# A three-helix minibinder against a MIP18 family-like domain

The binder covered a surface of the target, a MIP18 family-like domain-containing protein, where loops and short helical stretches present hydrophobic side chains among charged ones. The 63-residue binder met this surface mainly with its first and third helices.

Target sequence: MKTTEEKIREALKKVIDPELGVSIVDLGLIYDVRYEAGEAEIEMTLTSPGCPLAPVIDKKVREAMEEVPEVKNVTVDLVWDPPWSKEAMSEELRAELGID

Starting binder: SRKRLYIFILRVLYRDRRAALAAAGGRSGRIRRKLAELEEILANADRMSDSELRRMMRRFMRQ

Here is the predicted structure of the unmutated complex.
């Protein structure tokens, strides 16, 4: 049986960064997922402060949460510390890029 | 085409090496040489093929 947090993370994997064409999960943009009593809190970053795609990505994240019926409310917390680093990329993405 | 992803990664590697140079007080010839190489690659990136950019990205990821 999958936890609600696991369902949230699976839904987030479907969200594609429209500039880079890669899942925001595989890029390592999701720093934390917390769930309690219908409230989902998603702590994440973008590839740079002031990214013009922030509203687009925020909208896509909120839409993905609609696929998780346990989630009633979503808070997306954009953070810039720590800054995104190349080590955040998933093993799957690293293998695809040939950098293991 | 993965060019934008490769260029993005190369820009992050450049940022990281700039920070490393600053932490060394500007006193690393090795870091400065890598920065100069990255600057040239990024300046020409729009004219490079996907395979060329991928190769450069992979090379600098290993350093």
């Amino acid at each position: 049986m999958k936890t609600t947090e696991e369902k949230i993370r699976e839904a987030l994997k479907k969200v594609i960064d429209p500039e880079l064409g890669v899942s925001i999960v595989d890029l390592g943009l999701i720093y934390d997922v917390r769930y309690e009593a219908g409230e989902a809190e998603i702590e994440m970053t973008l590839t740079s402060p002031g990214c013009p795609l922030a509203p687009v990505i925020d909208k896509k994240v909120r839409e993905a949460m609609e696929e998780v019926p346990e989630v009633k409310n979503v808070t997306v917390d954009l953070v810039w510390d720590p800054p995104w680093s190349k080590e955040a990329m998933s093993e799957e993405l690293r293998a695809e890029l040939g950098i293991d | 085409s993965r060019k934008r992803l490769y260029i993005f990664i190369l820009r992050v590697l450049y940022r990281d090496r700039r920070a490393a140079l600053a932490a060394a007080g500007g006193r690393s010839g090795r870091i400065r040489r890598k920065l100069a190489e990255l600057e040239e690659i990024l300046a020409n990136a729009d004219r490079m093929s996907d395979s060329e950019l991928r190769r450069m990205m992979r090379r600098f990821m290993r350093q």

All structures and binding effects described here were computed, and none was observed experimentally. Each step mutated the parent sequence, the best design up to that point, and was compared with it.

## Helices 2 and 3

Step 1, Arg32 to Glu, gave a gain in predicted affinity and became the parent sequence. Neither residue at this helix 2 position made steady contact with the target. Elsewhere, binder Val12 gained packing against target Lys86, while binder Leu5 lost target Leu20. The effect was presumably indirect, perhaps from reducing the binder's large positive charge.

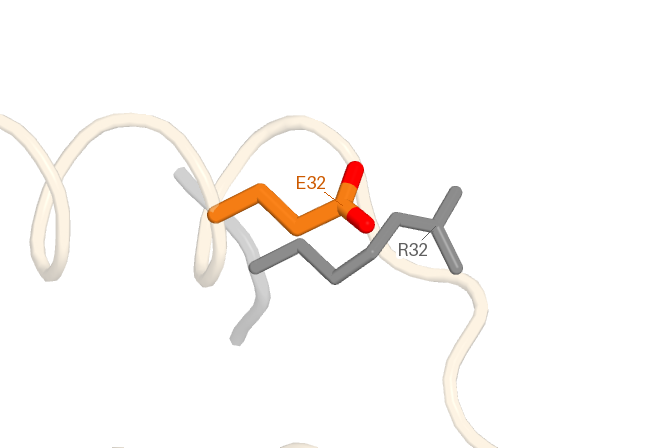
Arg32 to Glu, with the old side chain gray and the new one orange; target residues, blue in close-ups, are too distant to appear. Here and below, any dashes link polar atoms that lie close in one sampled model; only those that persist from model to model count as bonds in the text.

Compared with the parent sequence, the binder carrying Met57 to Phe in step 2 showed about the same predicted affinity. In helix 3, methionine had rested on target Leu97, whereas phenylalanine rested on Ile99. One hydrophobic contact replaced another, and salt bridges to target Glu19 and Lys86 disappeared without evident net cost. Met57 stayed.

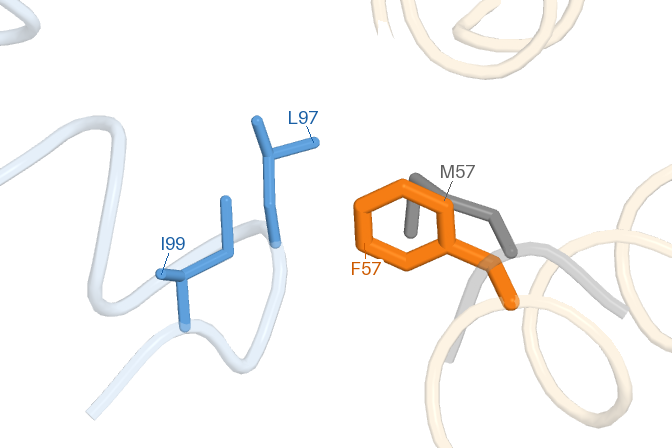
Met57 to Phe, beside target Leu97 and Ile99.

## Helix 1 and the amino terminus

When Arg4 to Tyr was introduced in step 3, predicted affinity fell. The helix 1 arginine had lain against target Glu19 and formed a salt bridge with it; tyrosine only grazed Glu19 and Leu20. A neutral ring apparently could not replace the charge pair, and Arg4 was kept.

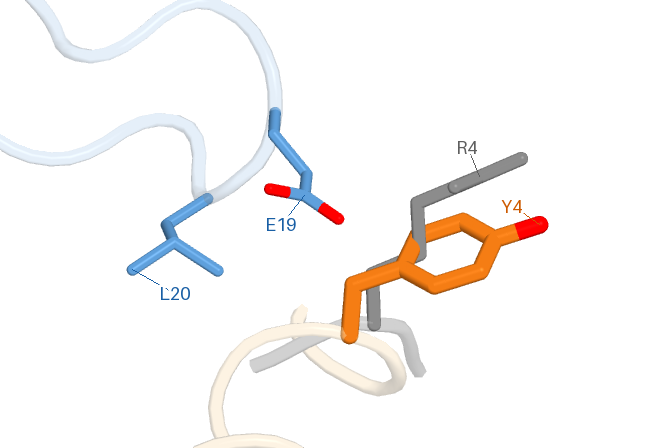
Arg4 to Tyr, beside target Glu19 and Leu20.

With Asp16 to Ala applied in step 4, modelled binding went down. Farther along helix 1, the aspartate had formed a salt bridge with target Lys86. Alanine, short and uncharged, made no lasting contact, which probably explains the loss. Asp16 remained.

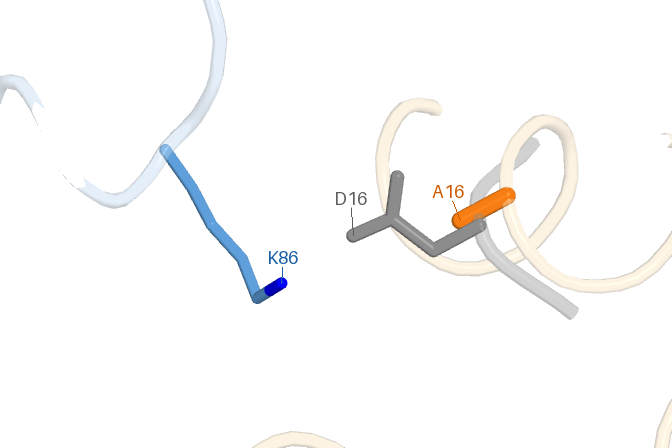
Asp16 to Ala, beside target Lys86.

With Lys3 to Arg, in step 5, the binder was predicted to grip the target better, and the mutation was carried forward. Neither side chain engaged the target steadily from this spot at the start of helix 1, so the contacts do not explain the gain.

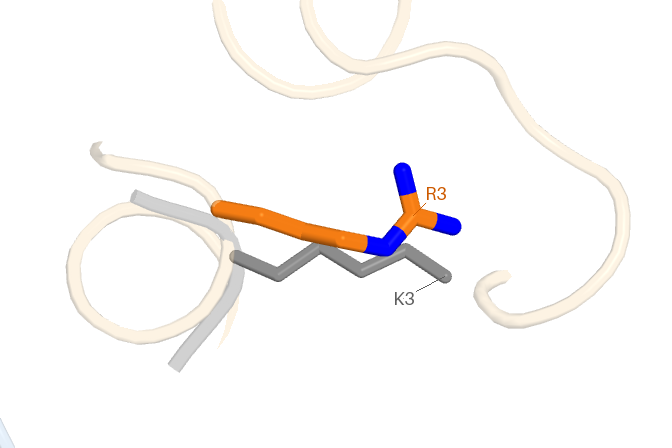
Lys3 to Arg, with no target residue near enough to draw.

The Arg2 to Asp variant of step 6 was expected to bind more weakly than the parent sequence. From the loop preceding helix 1, arginine had formed a salt bridge with target Glu96 and a hydrogen bond to the Gly21 backbone. Aspartate kept neither, and its charge probably suited the acidic neighborhood poorly. Arg2 was retained.

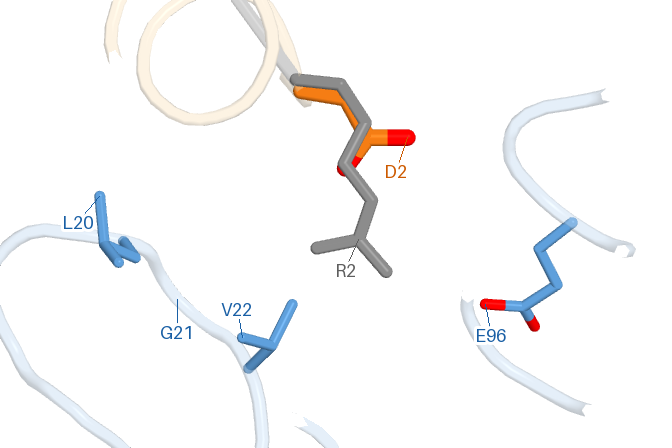
Arg2 to Asp, with target Leu20, Gly21, Val22 and Glu96.

## The faces of helices 1 and 3

Step 7 combined Leu5 to Arg with Arg58 to Gln, giving a large loss in predicted affinity. Binder Leu5 had packed against target Leu97, while Arg58 in helix 3 had lain on Gly98 and Ile99 and hydrogen-bonded to the Gly98 backbone. The variant could not be placed reliably on the target, and this step alone could not divide the blame. Both mutations were dropped.

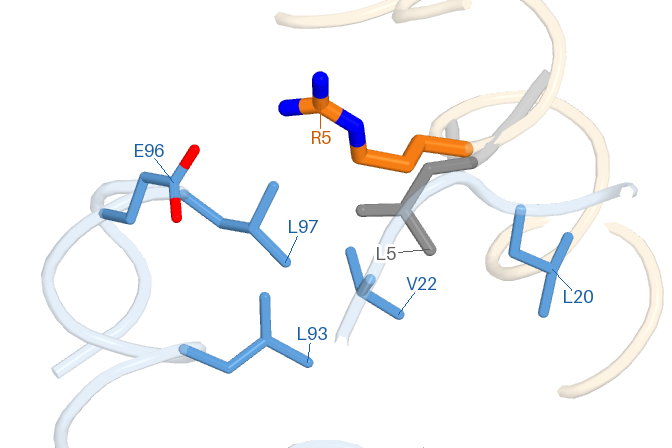
Leu5 to Arg, overlaid on the earlier design's pose, with target Leu20, Val22, Leu93, Glu96 and Leu97.

Relative to the parent sequence, the binder carrying Ile9 to Leu in step 8 showed higher predicted affinity, and it became the new parent. Both isomers packed against target Met89 from helix 1. Leucine branches farther from the backbone and favors helices, which may have improved the fit. Binder Leu5 also gained contact with target Val22, Met57 with Leu97, and Arg62 with the Gly98 backbone.

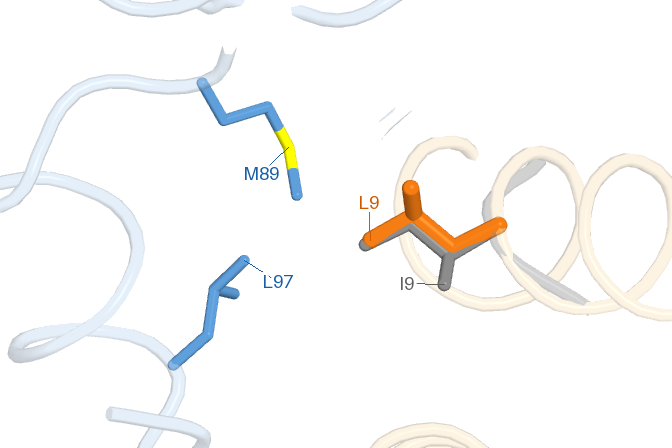
Ile9 to Leu, beside target Met89 and Leu97.

When Leu13 to Asn and Arg54 to Ala entered together in step 9, predicted affinity rose, and both were kept. Leu13 in helix 1 had packed against target Lys86, which asparagine hardly reached. Alanine in helix 3 gave up the hydrogen bonds from Arg54 to the backbone of target Glu96 and Leu97, while binder Arg58 moved its hydrogen bond from Gly98 to Leu97. These mostly lost contacts do not explain the gain, and neither mutation can be credited alone.

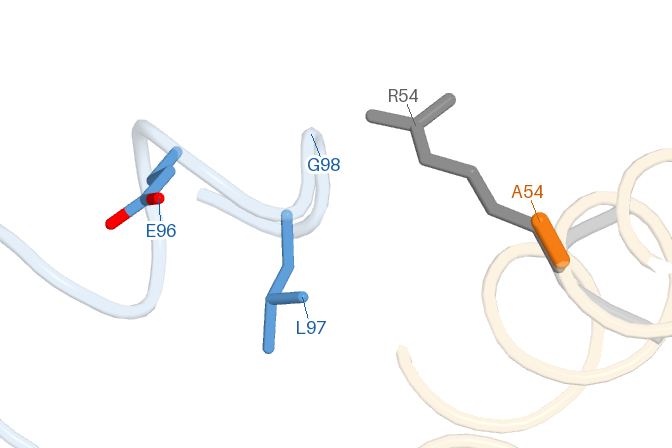
Arg54 to Ala, with target Glu96, Leu97 and Gly98.

## Around target Trp84 and Lys86

With Asp16 to Tyr applied in step 10, computed binding dropped sharply. Tyrosine packed against target Ser85 and Lys86 and hydrogen-bonded to the Lys86 backbone, but the salt bridge was gone. Together with the alanine result, this suggested a need for negative charge here, with bulk perhaps adding a further penalty. Asp16 stayed.

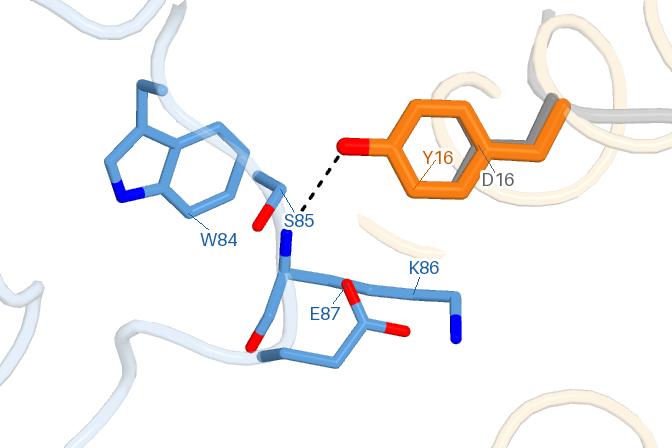
Asp16 to Tyr, with target Trp84, Ser85, Lys86 and Glu87.

With Phe8 to Arg, in step 11, the binder had a far weaker predicted grip and was discarded. The helix 1 phenylalanine had nestled against target Leu20, Thr47 and Trp84. Arginine still touched Leu20 and Thr47, adding a hydrogen bond to Thr47 and a salt bridge to Glu19, but it lost Trp84. The salt bridges of binder Arg4 and Asp16 also vanished. New polar contacts seemingly could not replace the ring's packing.

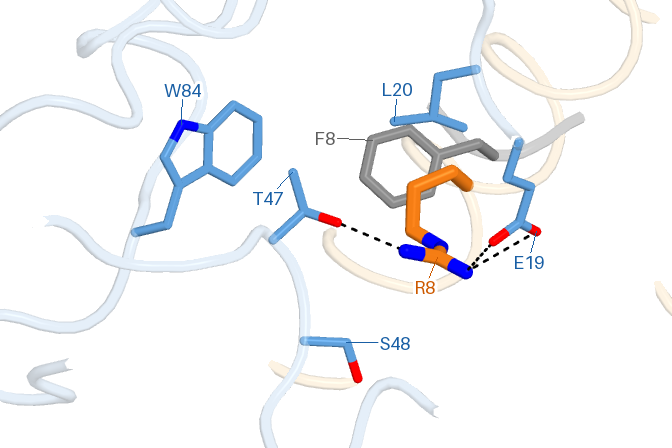
Phe8 to Arg, with target Glu19, Leu20, Thr47, Ser48 and Trp84.

The Phe8 to Val variant of step 12 was expected to bind much more weakly than the parent sequence, which was retained. No dependable bound arrangement emerged. Valine is hydrophobic but probably too small to span target Leu20, Thr47 and Trp84 as the ring did.

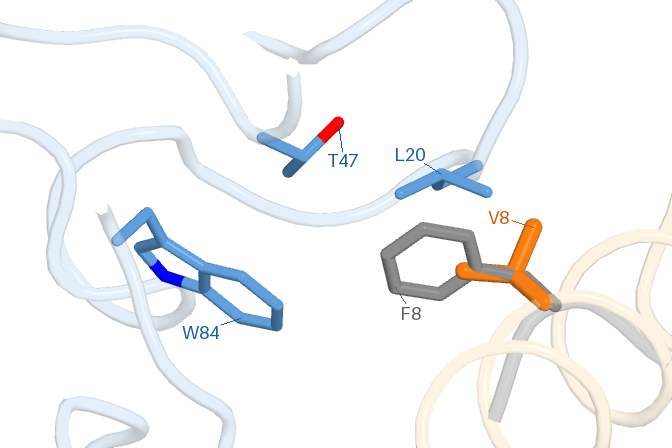
Phe8 to Val, overlaid on the earlier design's pose, with target Leu20, Thr47 and Trp84.

Step 13 paired Arg4 to Asn with Phe8 to Val, for a large loss in predicted affinity. Asparagine touched target Glu19 and hydrogen-bonded to its backbone in place of the salt bridge. Of the ring's former partners, valine reached only Thr47. Since the valine alone had been very costly, the asparagine's share was unclear. Neither was kept.

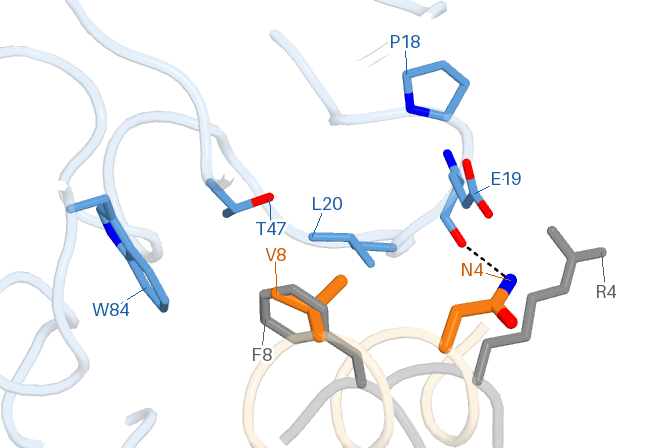
Arg4 to Asn and Phe8 to Val, with target Pro18, Glu19, Leu20, Thr47 and Trp84.

## Around target Met89 and Leu97

Compared with the parent sequence, the binder carrying only Leu5 to Arg in step 14 showed far lower predicted affinity and was set aside. Leucine had packed against target Leu97; with arginine, the binder again had no reliable placement. Forcing a charge onto this hydrophobic patch was the likely cause, and could by itself account for step 7.

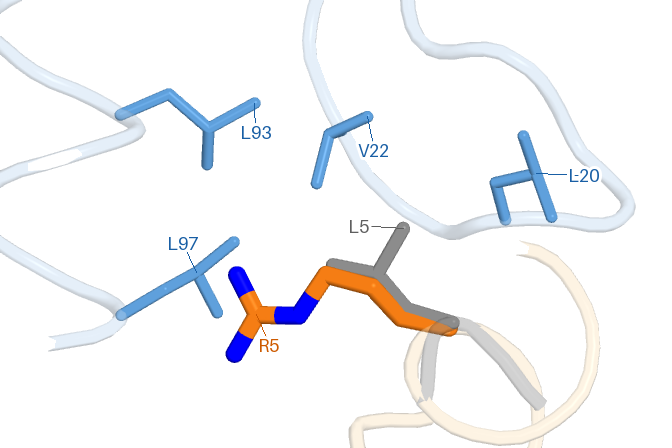
Leu5 to Arg, overlaid on the earlier design's pose, with target Leu20, Val22, Leu93 and Leu97.

When Leu9 to Val was introduced in step 15, predicted affinity fell, so Leu9 stayed. The shorter valine only brushed target Met89, where leucine had packed against it. Across the residues tried here, both reach and branching appeared to matter.

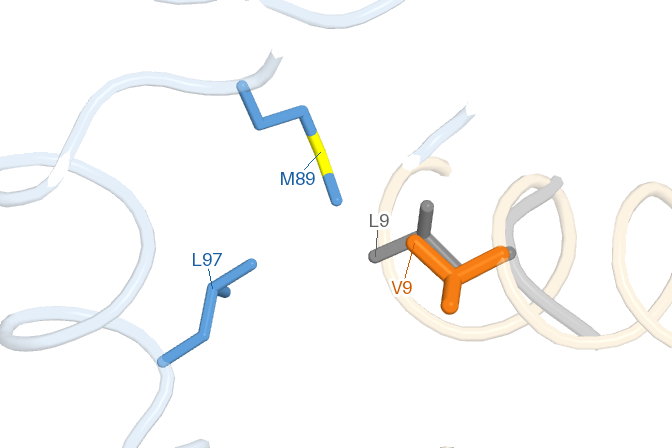
Leu9 to Val, beside target Met89 and Leu97.

With Leu5 to Ile applied in step 16, modelled binding stayed about level. Isoleucine kept the contact with target Leu97 and added Val22, although binder Arg4 lost its salt bridge and Met57 its contact with Leu97. The position seemed to accept either hydrophobic isomer, and the parent sequence was unchanged.

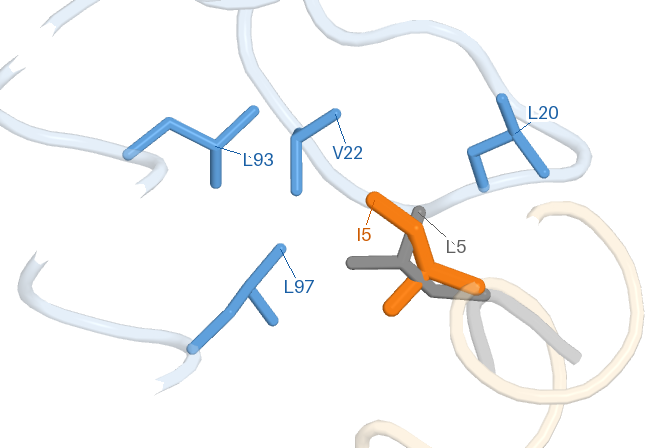
Leu5 to Ile, with target Leu20, Val22, Leu93 and Leu97.

## The ends of helices 1 and 3

With Ala19 to Glu and Arg62 to Asn, in step 17, the binder was predicted to hold the target about as well as before. Binder position 19, in helix 1, made no steady contact in either form. In helix 3, Arg62 had hydrogen-bonded to the backbone of target Gly98; asparagine instead bonded to the Asp100 backbone and packed against Ile99. The exchange may have been roughly even, and neither mutation was adopted.

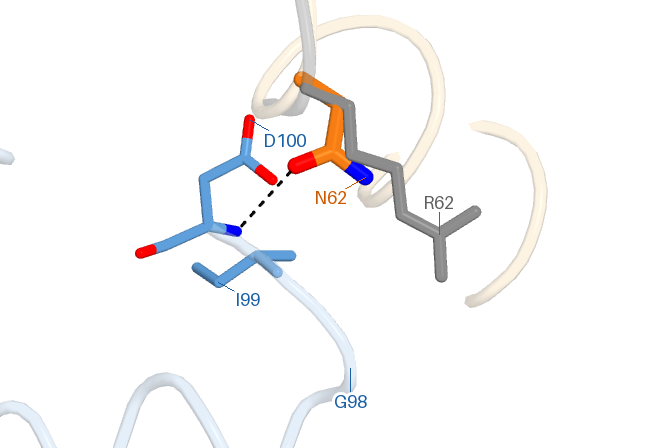
Arg62 to Asn, with target Gly98, Ile99 and Asp100.

## What the target asks of a binder

The best design was that of step 9, carrying Lys3 to Arg, Ile9 to Leu, Leu13 to Asn, Arg32 to Glu and Arg54 to Ala. It was predicted to bind far better than the starting binder, with a confidently modelled interface.

Final binder: SRRRLYIFLLRVNYRDRRAALAAAGGRSGRIERKLAELEEILANADRMSDSELARMMRRFMRQ

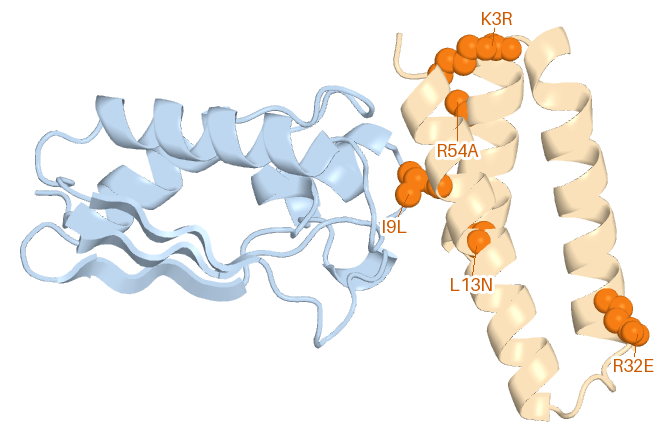
The final complex, with the target pale blue, the binder pale orange and side chains that differ from the start as orange spheres.

The predictions favor a hydrophobic stripe on helix 1: a large ring at position 8 against target Leu20, Thr47 and Trp84, leucine or isoleucine at 5 against Leu97, and leucine at 9 against Met89. Complementary charges flank it, with binder Arg2 facing target Glu96, Arg4 facing Glu19, and Asp16 facing Lys86. Helix 3 covers target Leu97 to Ile99 and appears more tolerant, accepting methionine or phenylalanine at 57. Binder Val12 and Met61 also packed at the interface but were never varied.

The predictions argue against arginine at 5 or 8, a smaller side chain at 8 or 9, and removing or reversing the flanking charges, even when the replacement offers new contacts.